Target, a cupin domain-containing protein from an unclassified Wolbachia, possibly one domain of a longer chain: MRDKISEMNPLSAKSDKQFHHYRDEYHIVLSGVGYVSLEDKEYAIAKDHMIEIPREVSHRIENRSTSFPLEIVEFQIGEHLSDNDIVRLDDVYGRF

Starting design, an 84-residue helical minibinder: QSSSLPVRILKALANALESAPPDIRKVIIRILIIVLKQMGVGGLDYERIERAVLNSPDGYDSAEVRELLAVVEKVIEEEEEEEQ

Computed backbone of the complex, before any changes:
């Protein structure tokens, strides 16, 4: 298991849509409000919510506040944890 | 932010545990153990607790989980007292 802390500032409104082959992720919201997209469904998230993101499930986190950061701790669980285990769906073809 | 980041994490996990489905409860407990280990909190047999949770039935509410949560609460209370 690895942990990673993320802060989504208002100017960084959303992350790239992505998934992973070899890890599950669990996110817990420490402060702020936002949204997580899991495949084709969107869920509101707020402090003390825990979000399960299974491997192979595409996801994106979004901060829609113009004033408040969204703080999230990410926990990665899997047999093979690598920084290269990322498939970014929004970057594959570029959108002009 | 008055609370330290590890204590903020412990509080959030403890709150999430109350409403979590059984499979998610097991994950939360594993994460609580990791956070306490990273903080250097002693006095718990973490391997025994983790094994008890992994081998237990659905809806686990055991002496091992209560022992862990009591330590989590103590850590939170001790940090809040030091801030006064």
């Amino acid at each position: 298991m690895r942990d990673k802390i993320s802060e989504m500032n208002p100017l960084s409104a959303k992350s790239d849509k992505q998934f992973h082959h070899y890890r599950d992720e669990y996110h817990i919201v420490l402060s702020g409000v936002g949204y997580v997209s899991l495949e084709d469904k969107e869920y509101a998230i707020a402090k003390d919510h825990m979000i399960e993101i299974p491997r192979e499930v595409s996801h994106r986190i979004e901060n829609r506040s113009t004033s408040f950061p969204l703080e999230i701790v990410e926990f990665q669980i899997g047999e093979h944890l690598s920084d290269n285990d990322i498939v970014r769906l929004d970057d594959v073809y570029g959108r002009f | 932010q008055s609370s330290s980041l590890p204590v903020r994490i412990l509080k959030a996990l403890a709150n999430a545990l109350e409403s979590a489905p059984p499979d998610i409860r097991k994950v939360i407990i594993r994460i609580l153990i990791i956070v306490l280990k990273q903080m250097g909190v002693g006095g718990l047999d973490y391997e025994r607790i983790e094994r008890a949770v992994l081998n237990s039935p659905d809806g686990y509410d055991s002496a091992e989980v209560r022992e862990l949560l009591a330590v989590v609460e103590k850590v939170i209370e001790e940090e809040e007292e030091e801030e006064q």

The site lay on the target's strands. Much of it was greasy: Tyr26, Ile28, Leu30, Met50, Val73, Phe75 and Ile77. Acids were set around and among these: Asp3, Asp48, Glu52 and Glu71.

The starting design covered the site with its first two helices. On helix 1, the binder's Arg8 formed a salt bridge with the target's Glu71, Ile9 sat against Leu30 and Val73, Ala12 and Leu13 met Ile28, and Asn15 hydrogen-bonded to Asp48. On helix 2, Ile24 lay on the target's Glu52, Val27 on Tyr26, Ile28 on Met50, and Ile31 on Met1 and Phe75, while Gln38 hydrogen-bonded to Asp3.

Every structure described here, and every gain, loss or draw, was a computer's estimate and not a laboratory measurement. Each trial changed the best design so far, called the current lead.

## Trial 1: L13Q and I24V

Both substitutions fell on residues facing the target. Leu13, on helix 1, rested on the target's Ile28; Ile24, on helix 2, rested on Glu52. Glutamine brought a polar group to the first position, and valine trimmed the second.

Together they were expected to hurt badly, and the starting design stayed the current lead. The model could not place the variant reliably, so no new contacts can be described. A polar side chain facing Ile28 may have been part of the trouble, but the pair was not separated.

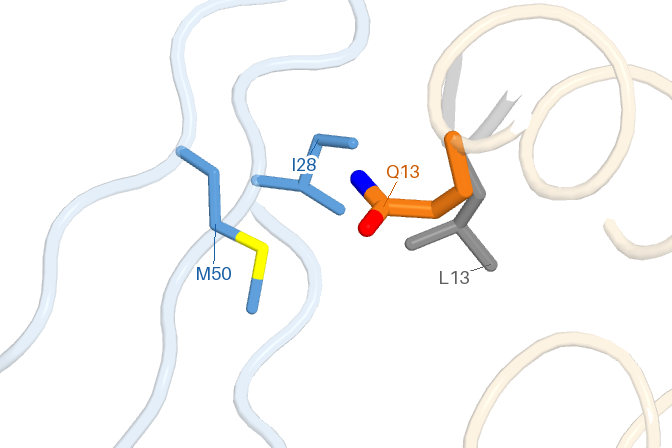
L13Q in close-up, old side chain gray and new one orange, on the earlier design's pose, with the target's Ile28 and Met50 in blue. The close-ups each come from a single predicted structure, whose polar contacts are dashed; some don't hold up in repeat predictions, and the text doesn't count them.

## Trial 2: R8Y, L13Q and V27T

This trial also placed glutamine at position 13, where Leu13 met the target's Ile28. Arg8, the salt-bridge partner of Glu71, became tyrosine, and Val27, which lay on Tyr26, became threonine.

Predicted binding was weaker, and the lead did not change. The binder settled in a different pose: Tyr8 reached the target's Met1 and Ile77, Gln13 met Phe75, and Thr27 made only glancing contact with Ile5 and Leu30. Losing the positive charge opposite Glu71 probably cost something, though three changes were at work.

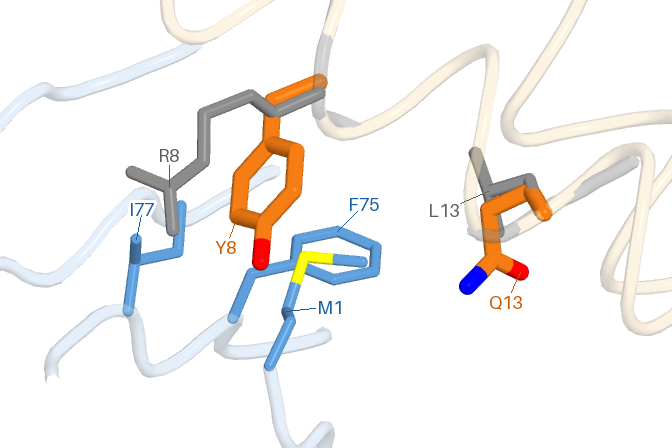
R8Y and L13Q, with the old binder laid onto the new pose, near the target's Met1, Phe75 and Ile77.

## Trial 3: E18K and I31L

Glu18, on helix 1, had no steady contact with the target. Ile31, on helix 2, lay against the target's Met1 and Phe75. Lysine reversed the charge at the first; leucine kept the second greasy and equally large, but differently branched.

Predicted binding was stronger, and this design became the current lead. Leu31 kept Phe75 and let go of Met1, while the unchanged Arg8 now also rested on Leu30. Leucine's shape may suit the spot better, but Lys18, still clear of the target, could have contributed too.

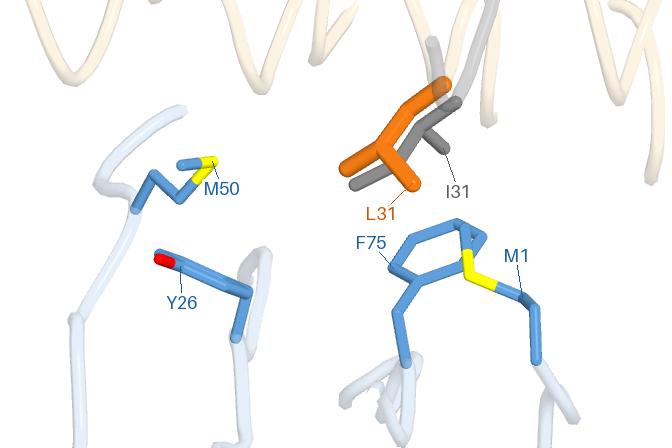
I31L in close-up, with the target's Met1, Tyr26, Met50 and Phe75.

## Trial 4: A12R and Q38E

Ala12 sat on the target's Ile28, in the middle of helix 1's contact face. Gln38, near the end of helix 2, just brushed Asp3 in this lead. Arginine made the first far longer and charged; glutamate made the second negative.

The pair was expected to hurt severely, so the lead was kept. No trustworthy placement emerged. Bulk at position 12 and a negative charge near the acidic Asp3 are both plausible causes, and the trial cannot choose between them.

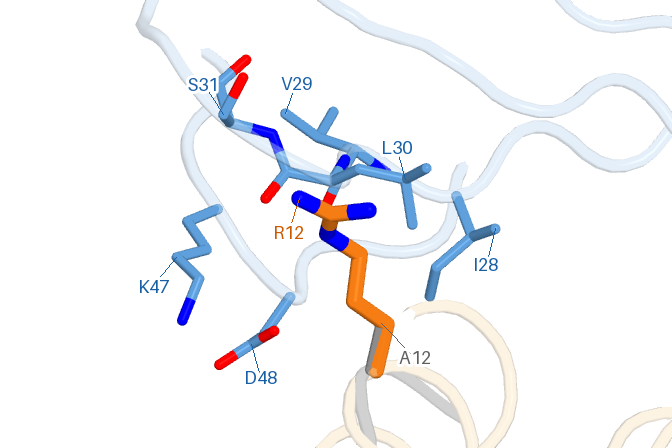
A12R on the earlier design's pose, with the target's Ile28 to Ser31, Lys47 and Asp48.

## Trial 5: A12H and N15Y

Here Ala12, again the residue on the target's Ile28, became histidine. One helical turn along, Asn15, which hydrogen-bonded to Asp48 and lay against it, became tyrosine. Both new side chains were larger and aromatic.

Predicted binding was much weaker, and the lead stood. The model gave no dependable pose, so the fate of the Asp48 contact is unknown. Too much bulk where helix 1 met the strands is a reasonable guess.

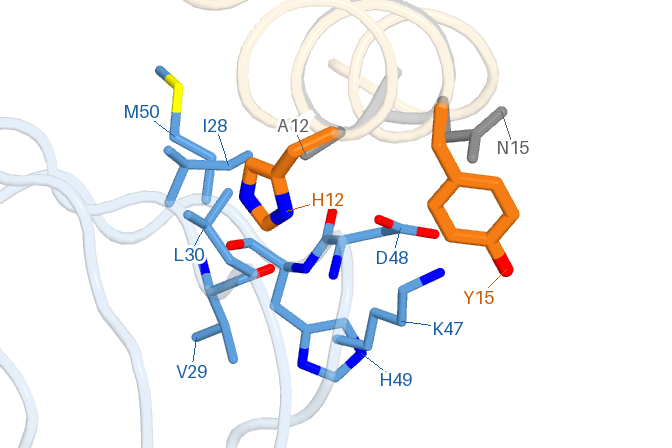
A12H and N15Y on the earlier design's pose, with the target's Ile28 to Leu30 and Lys47 to Met50.

## Trial 6: N15Q and I24T

Asn15, the hydrogen-bonding partner of the target's Asp48, became glutamine, which has the same amide on a longer chain. Ile24, resting on Glu52, became threonine, smaller and more polar.

The combination was expected to hurt greatly, and it was not carried forward. Once more the binder could not be placed with confidence. The extra length at 15 may have disturbed the fit beside Asp48, but the change at 24 is an equally open explanation.

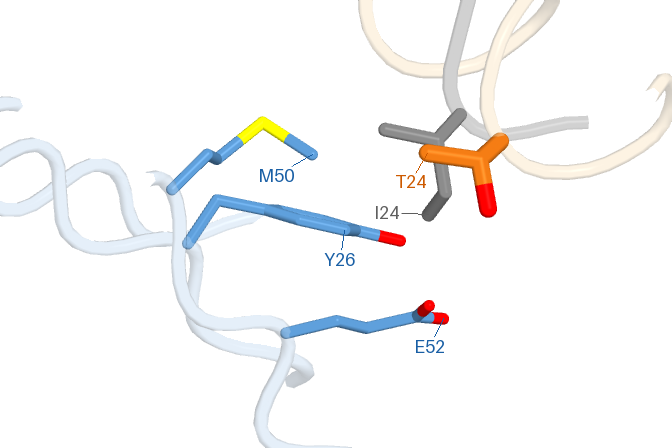
I24T in close-up, with the target's Tyr26, Met50 and Glu52.

## Trial 7: L32S and G59V

Neither original residue touched the target steadily. Leu32 was on helix 2, and Gly59 was in a loop. Serine replaced a greasy side chain with a small polar one, and valine gave the glycine a branched side chain.

Predicted binding was weaker, and the lead was retained. The new residues made no steady contacts either, yet two unchanged ones lost theirs: Arg8 left the target's Leu30, and Ala12 left Ile28. An indirect effect through the binder's own fold is possible, but the contacts do not prove it.

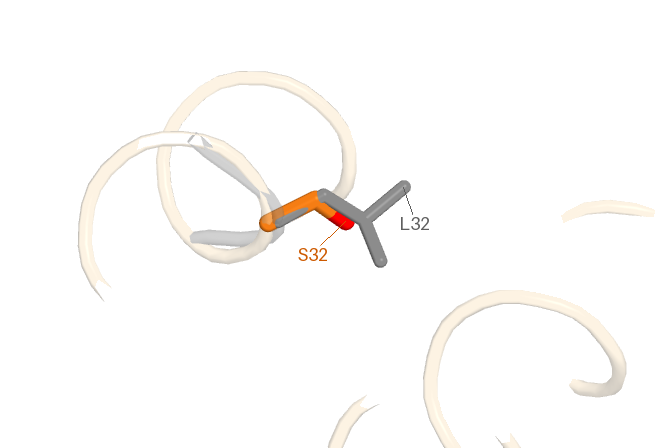
L32S in close-up, with no target residue near enough to be drawn.

## Trial 8: V27I and E83L

Val27, on helix 2, touched the target's Tyr26 and Met50 in this lead. Isoleucine lengthened it slightly and kept it greasy. Glu83, near the end of helix 4, had no steady target contact and became leucine.

Predicted binding was stronger, and both substitutions entered the current lead. Ile27 stayed on Tyr26 but no longer held Met50 steadily, and Leu83 remained off the target. The contact list therefore does not explain the gain; a larger greasy side chain beside Tyr26 is one modest possibility.

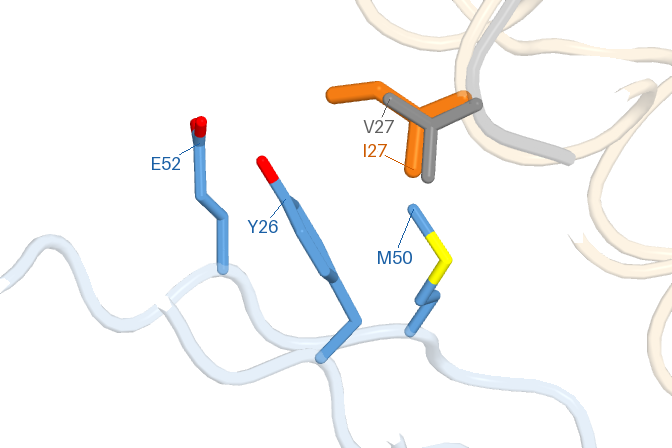
V27I in close-up, with the target's Tyr26, Met50 and Glu52.

## Trial 9: A12S and I24Q

Ala12 still rested on the target's Ile28, and Ile24 had only light contact with Met50 and Glu52. Serine added a small polar group at 12; glutamine gave 24 a longer, polar side chain.

The two together were expected to help, and they formed the new current lead. Ser12 kept Ile28 and added both contact and a hydrogen bond with Asp48. Gln24 lay on Met50, which the neighboring Ile27 also regained. A small polar residue plausibly suits a spot between a greasy side chain and an acid, though Gln24 may share the credit.

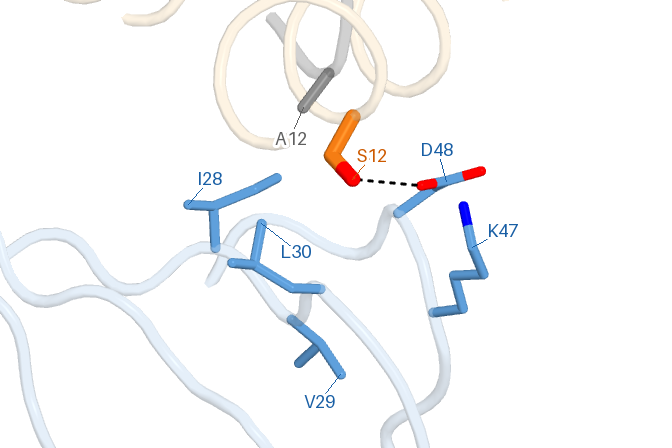
A12S in close-up, with the target's Ile28 to Leu30, Lys47 and Asp48.

## Trial 10: S12R and I27F

Ser12, now touching the target's Ile28 and hydrogen-bonded to Asp48, became arginine. Ile27, resting on Tyr26 and Met50, became phenylalanine. Both were much larger than the residues they replaced.

Predicted binding fell sharply, and the lead was unchanged. No pose could be relied upon. Arginine's charge is opposite to that of Asp48, so size seems the likelier problem at 12, but the phenylalanine may also have been at fault.

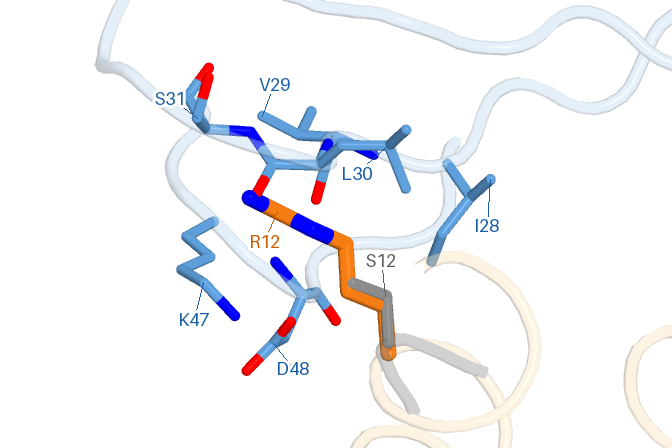
S12R on the earlier design's pose, with the target's Ile28 to Ser31, Lys47 and Asp48.

## Trial 11: G40R, R48A and E67A

All three original residues lay away from the target: Gly40 in a loop, Arg48 on helix 3 and Glu67 on helix 4. The first gained a long positive side chain, and the other two lost their charges.

Predicted binding was stronger, and all three substitutions joined the current lead. None of the new residues made steady contact with the target. The interface offers no explanation, and the trial does not show which change mattered.

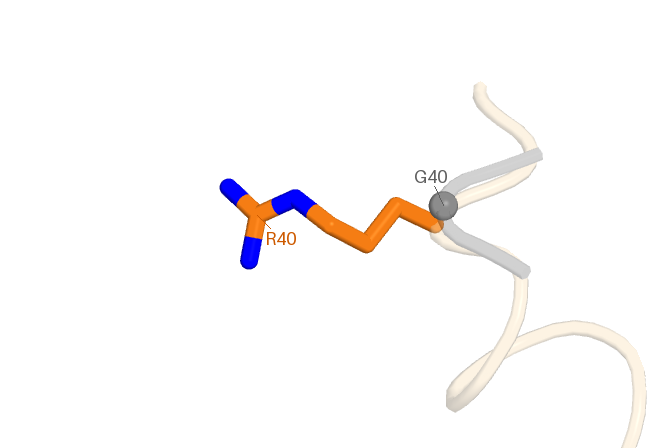
G40R in close-up, with no target residue near enough to be drawn.

## Trial 12: S12A and Q24E

Ser12, with its hydrogen bond to the target's Asp48, went back to alanine. Gln24, lying on Met50, became glutamate, close to it in size but negatively charged.

Together they were expected to hurt a great deal, and the lead stayed put. The model offered no reliable pose. Glutamate would have added negative charge to a neighborhood that already held Asp48 and Glu52, a likely drawback, while alanine could not replace serine's hydrogen bond.

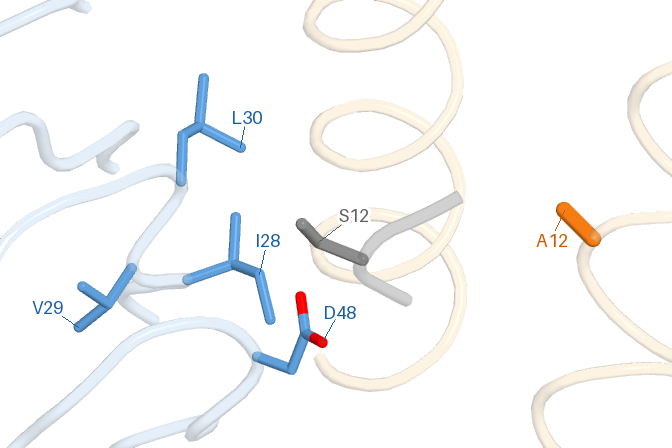
S12A on the earlier design's pose, with the target's Ile28 to Leu30 and Asp48.

## Trial 13: S12A and Q38N

S12A was tested again, this time with a change at the far end of helix 2. Gln38, hydrogen-bonded to the target's Asp3, became asparagine, which carries the same amide on a shorter chain.

Predicted binding was far weaker, and neither substitution was kept. Again the placement was uncertain. Losing the serine's polar group and shortening the reach toward Asp3 could each have contributed. Alanine had served at 12 in earlier leads, so it cannot simply be called unworkable.

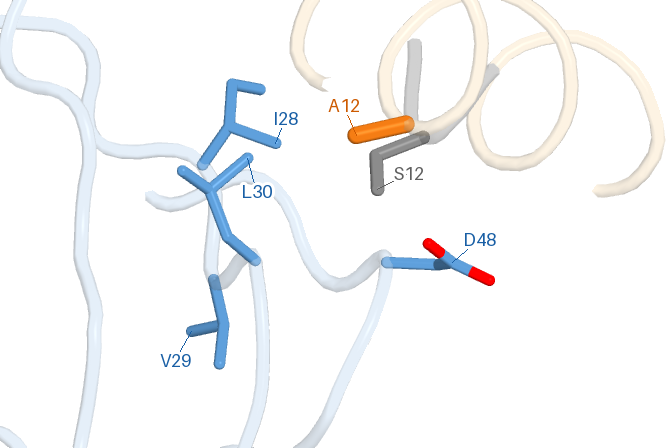
S12A in close-up beside the target's Ile28 to Leu30 and Asp48.

## Trial 14: R8Y and A16R

Arg8 held its salt bridge with the target's Glu71 and lay on Leu30; tyrosine removed its charge. Ala16, farther along helix 1, lightly touched Ile28, Asp48 and Met50; arginine made it long and positive.

The pair was expected to hurt severely, leaving the lead in place. No confident arrangement was found. Tyrosine could not restore the charge pairing with Glu71, and arginine may have been too large for the close approach at 16.

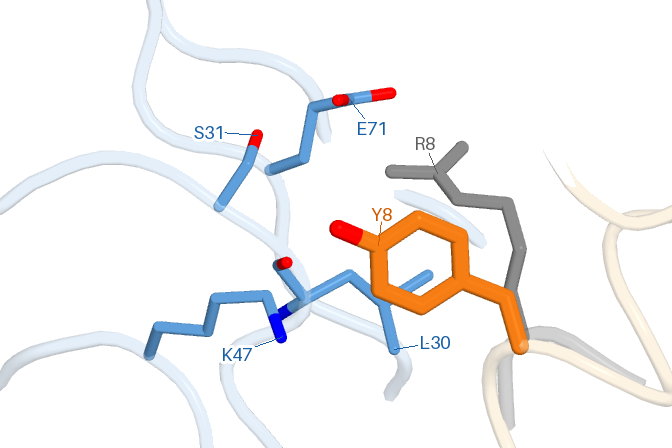
R8Y on the earlier design's pose, with the target's Leu30, Ser31, Lys47 and Glu71.

## Trial 15: L17F, Q24K and Q38N

Leu17, on helix 1, had no steady target contact and became phenylalanine. Gln24, on the target's Met50, became lysine. Gln38, the hydrogen-bonding partner of Asp3, became asparagine.

Predicted binding was much weaker, and the lead held. The model reached no dependable pose. The shorter side chain at 38 may have given up the Asp3 contact, but with three changes at once the cause remains open.

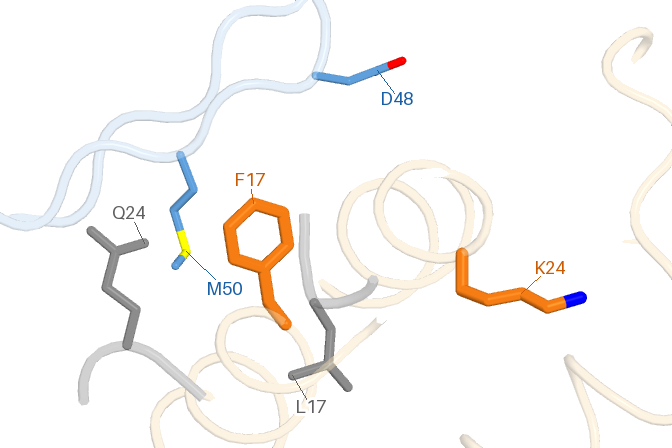
L17F and Q24K in close-up, with the target's Asp48 and Met50.

## Trial 16: N15D, I27Y and Q38M

Asn15, hydrogen-bonded to the target's Asp48, became aspartate. Ile27, on Tyr26 and Met50, became tyrosine. Gln38, hydrogen-bonded to Asp3, became methionine.

The set was expected to hurt heavily, and nothing was carried forward. The pose was not trustworthy. Aspartate facing Asp48 would probably set like charges against each other, and methionine lacks the amide that glutamine offered Asp3; the separate costs are unknown.

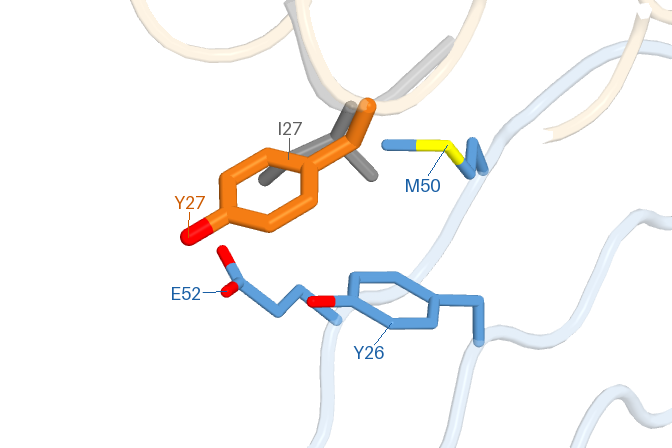
I27Y in close-up, with the target's Tyr26, Met50 and Glu52.

## Trial 17: L31V and I34T

Both residues belonged to helix 2's greasy face. Leu31 lay on the target's Tyr26 and Phe75, and Ile34 lay on Phe75. Valine shortened the first; threonine made the second smaller and more polar.

Predicted binding was far weaker, and the lead remained. No reliable placement resulted. Less greasy cover over Phe75 is the plainest inference, without saying which position mattered more.

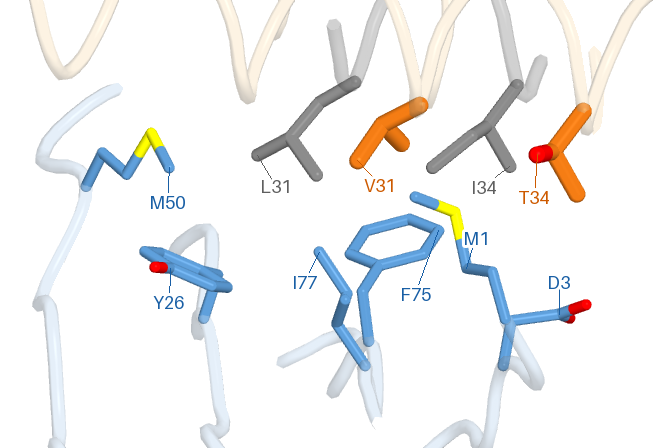
L31V and I34T in close-up, with the target's Met1, Asp3, Tyr26, Met50, Phe75 and Ile77.

## Trial 18: R8Q and L13A

Arg8, paired with the target's Glu71 and resting on Leu30, became glutamine, which is polar but uncharged. Leu13, on Ile28, became alanine, leaving a much smaller greasy side chain.

The substitutions were expected to hurt badly, and the lead was kept. The binder's position could not be settled. Loss of the charge pairing and of greasy bulk are both sensible explanations, and they were not tested apart.

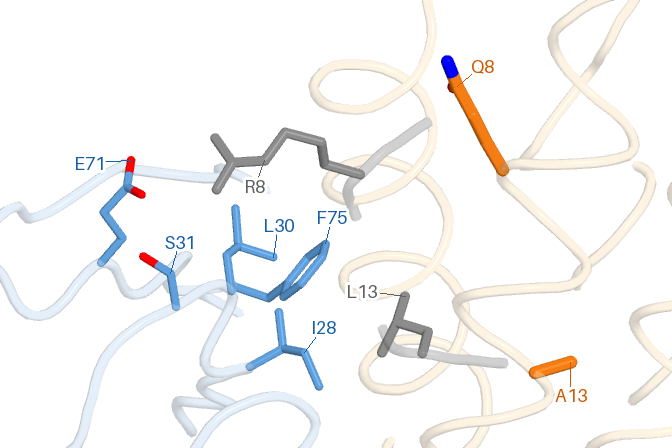
R8Q and L13A on the earlier design's pose, with the target's Ile28, Leu30, Ser31, Glu71 and Phe75.

## Trial 19: L13M and I27A

Leu13, on the target's Ile28, became methionine, still greasy but more flexible. Ile27, on Tyr26 and Met50, became alanine, much smaller.

Predicted binding was weaker, and the lead survived. Met13 kept Ile28, and Ala27 still touched Tyr26 and Met50. The losses appeared nearby: Ile9 left Leu30, and Ser12 no longer rested on Ile28. Alanine's smaller size may have loosened the packing, but methionine could also have played a part.

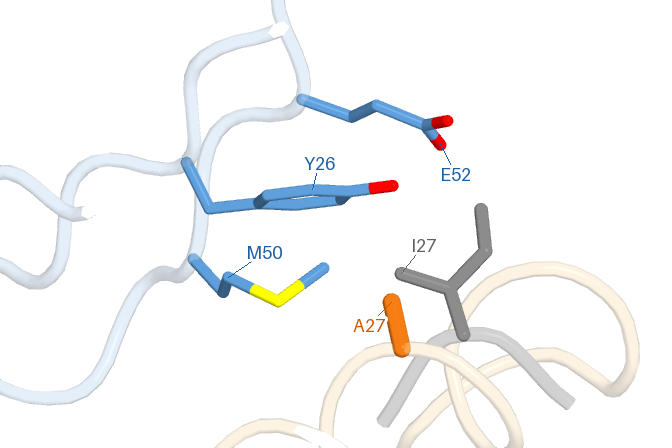
I27A in close-up, with the target's Tyr26, Met50 and Glu52.

## The final design

The best design overall was the lead formed in trial 11, with predicted binding far stronger than the starting design's: QSSSLPVRILKSLANALKSAPPDQRKIIIRLLIIVLKQMRVGGLDYEAIERAVLNSPDGYDSAEVRALLAVVEKVIEEEEEELQ

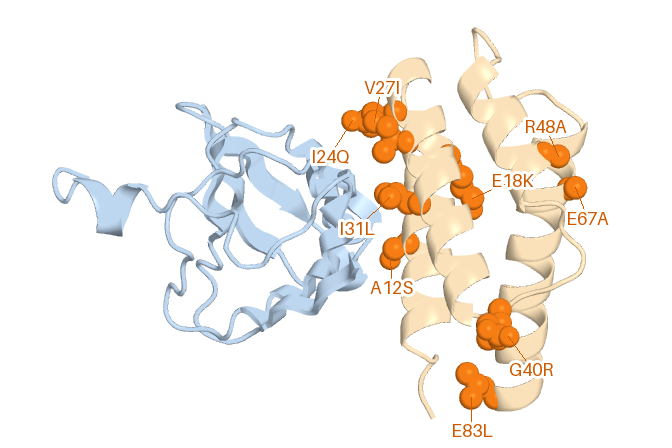
The whole final complex, target pale blue and binder pale orange, with the side chains that differ from the start as orange spheres.

## What this target wants from a binder

The predictions favor two helices that lay greasy side chains over the strands and place polar or positive ones beside the acids. Substitutions always came in groups, so each lesson about a position is provisional.

On helix 1, they favor arginine at 8, opposite the target's Glu71; tyrosine and glutamine appeared only in weaker designs. Leucine suits 13, over Ile28, better than the sets carrying glutamine, alanine or methionine. Position 12 seems to want a small residue: serine reached both Ile28 and Asp48, alanine worked in earlier leads but not when restored later, and arginine and histidine came with large losses. Asparagine at 15 is favored beside Asp48; glutamine, tyrosine and aspartate did not hold up in their combinations.

On helix 2, isoleucine at 27 suits Tyr26 and Met50, leucine at 31 suits Tyr26 and Phe75, and isoleucine at 34 suits Phe75. Smaller, more polar or aromatic replacements at 27, and trimmed ones at 31 and 34, appeared in weaker designs. Glutamine is favored at 24, on Met50, and at 38, where it bonds to Asp3. Ile9, Ile28 and Val35 also lie on the greasy surface, but they were never varied.

The main things to avoid are bulk at 12, added negative charge near the target's acids, and lost greasy cover over Ile28 and Phe75. Positions away from the interface deserve care too: changes there accompanied both a predicted gain and a predicted loss, for reasons the contacts do not reveal.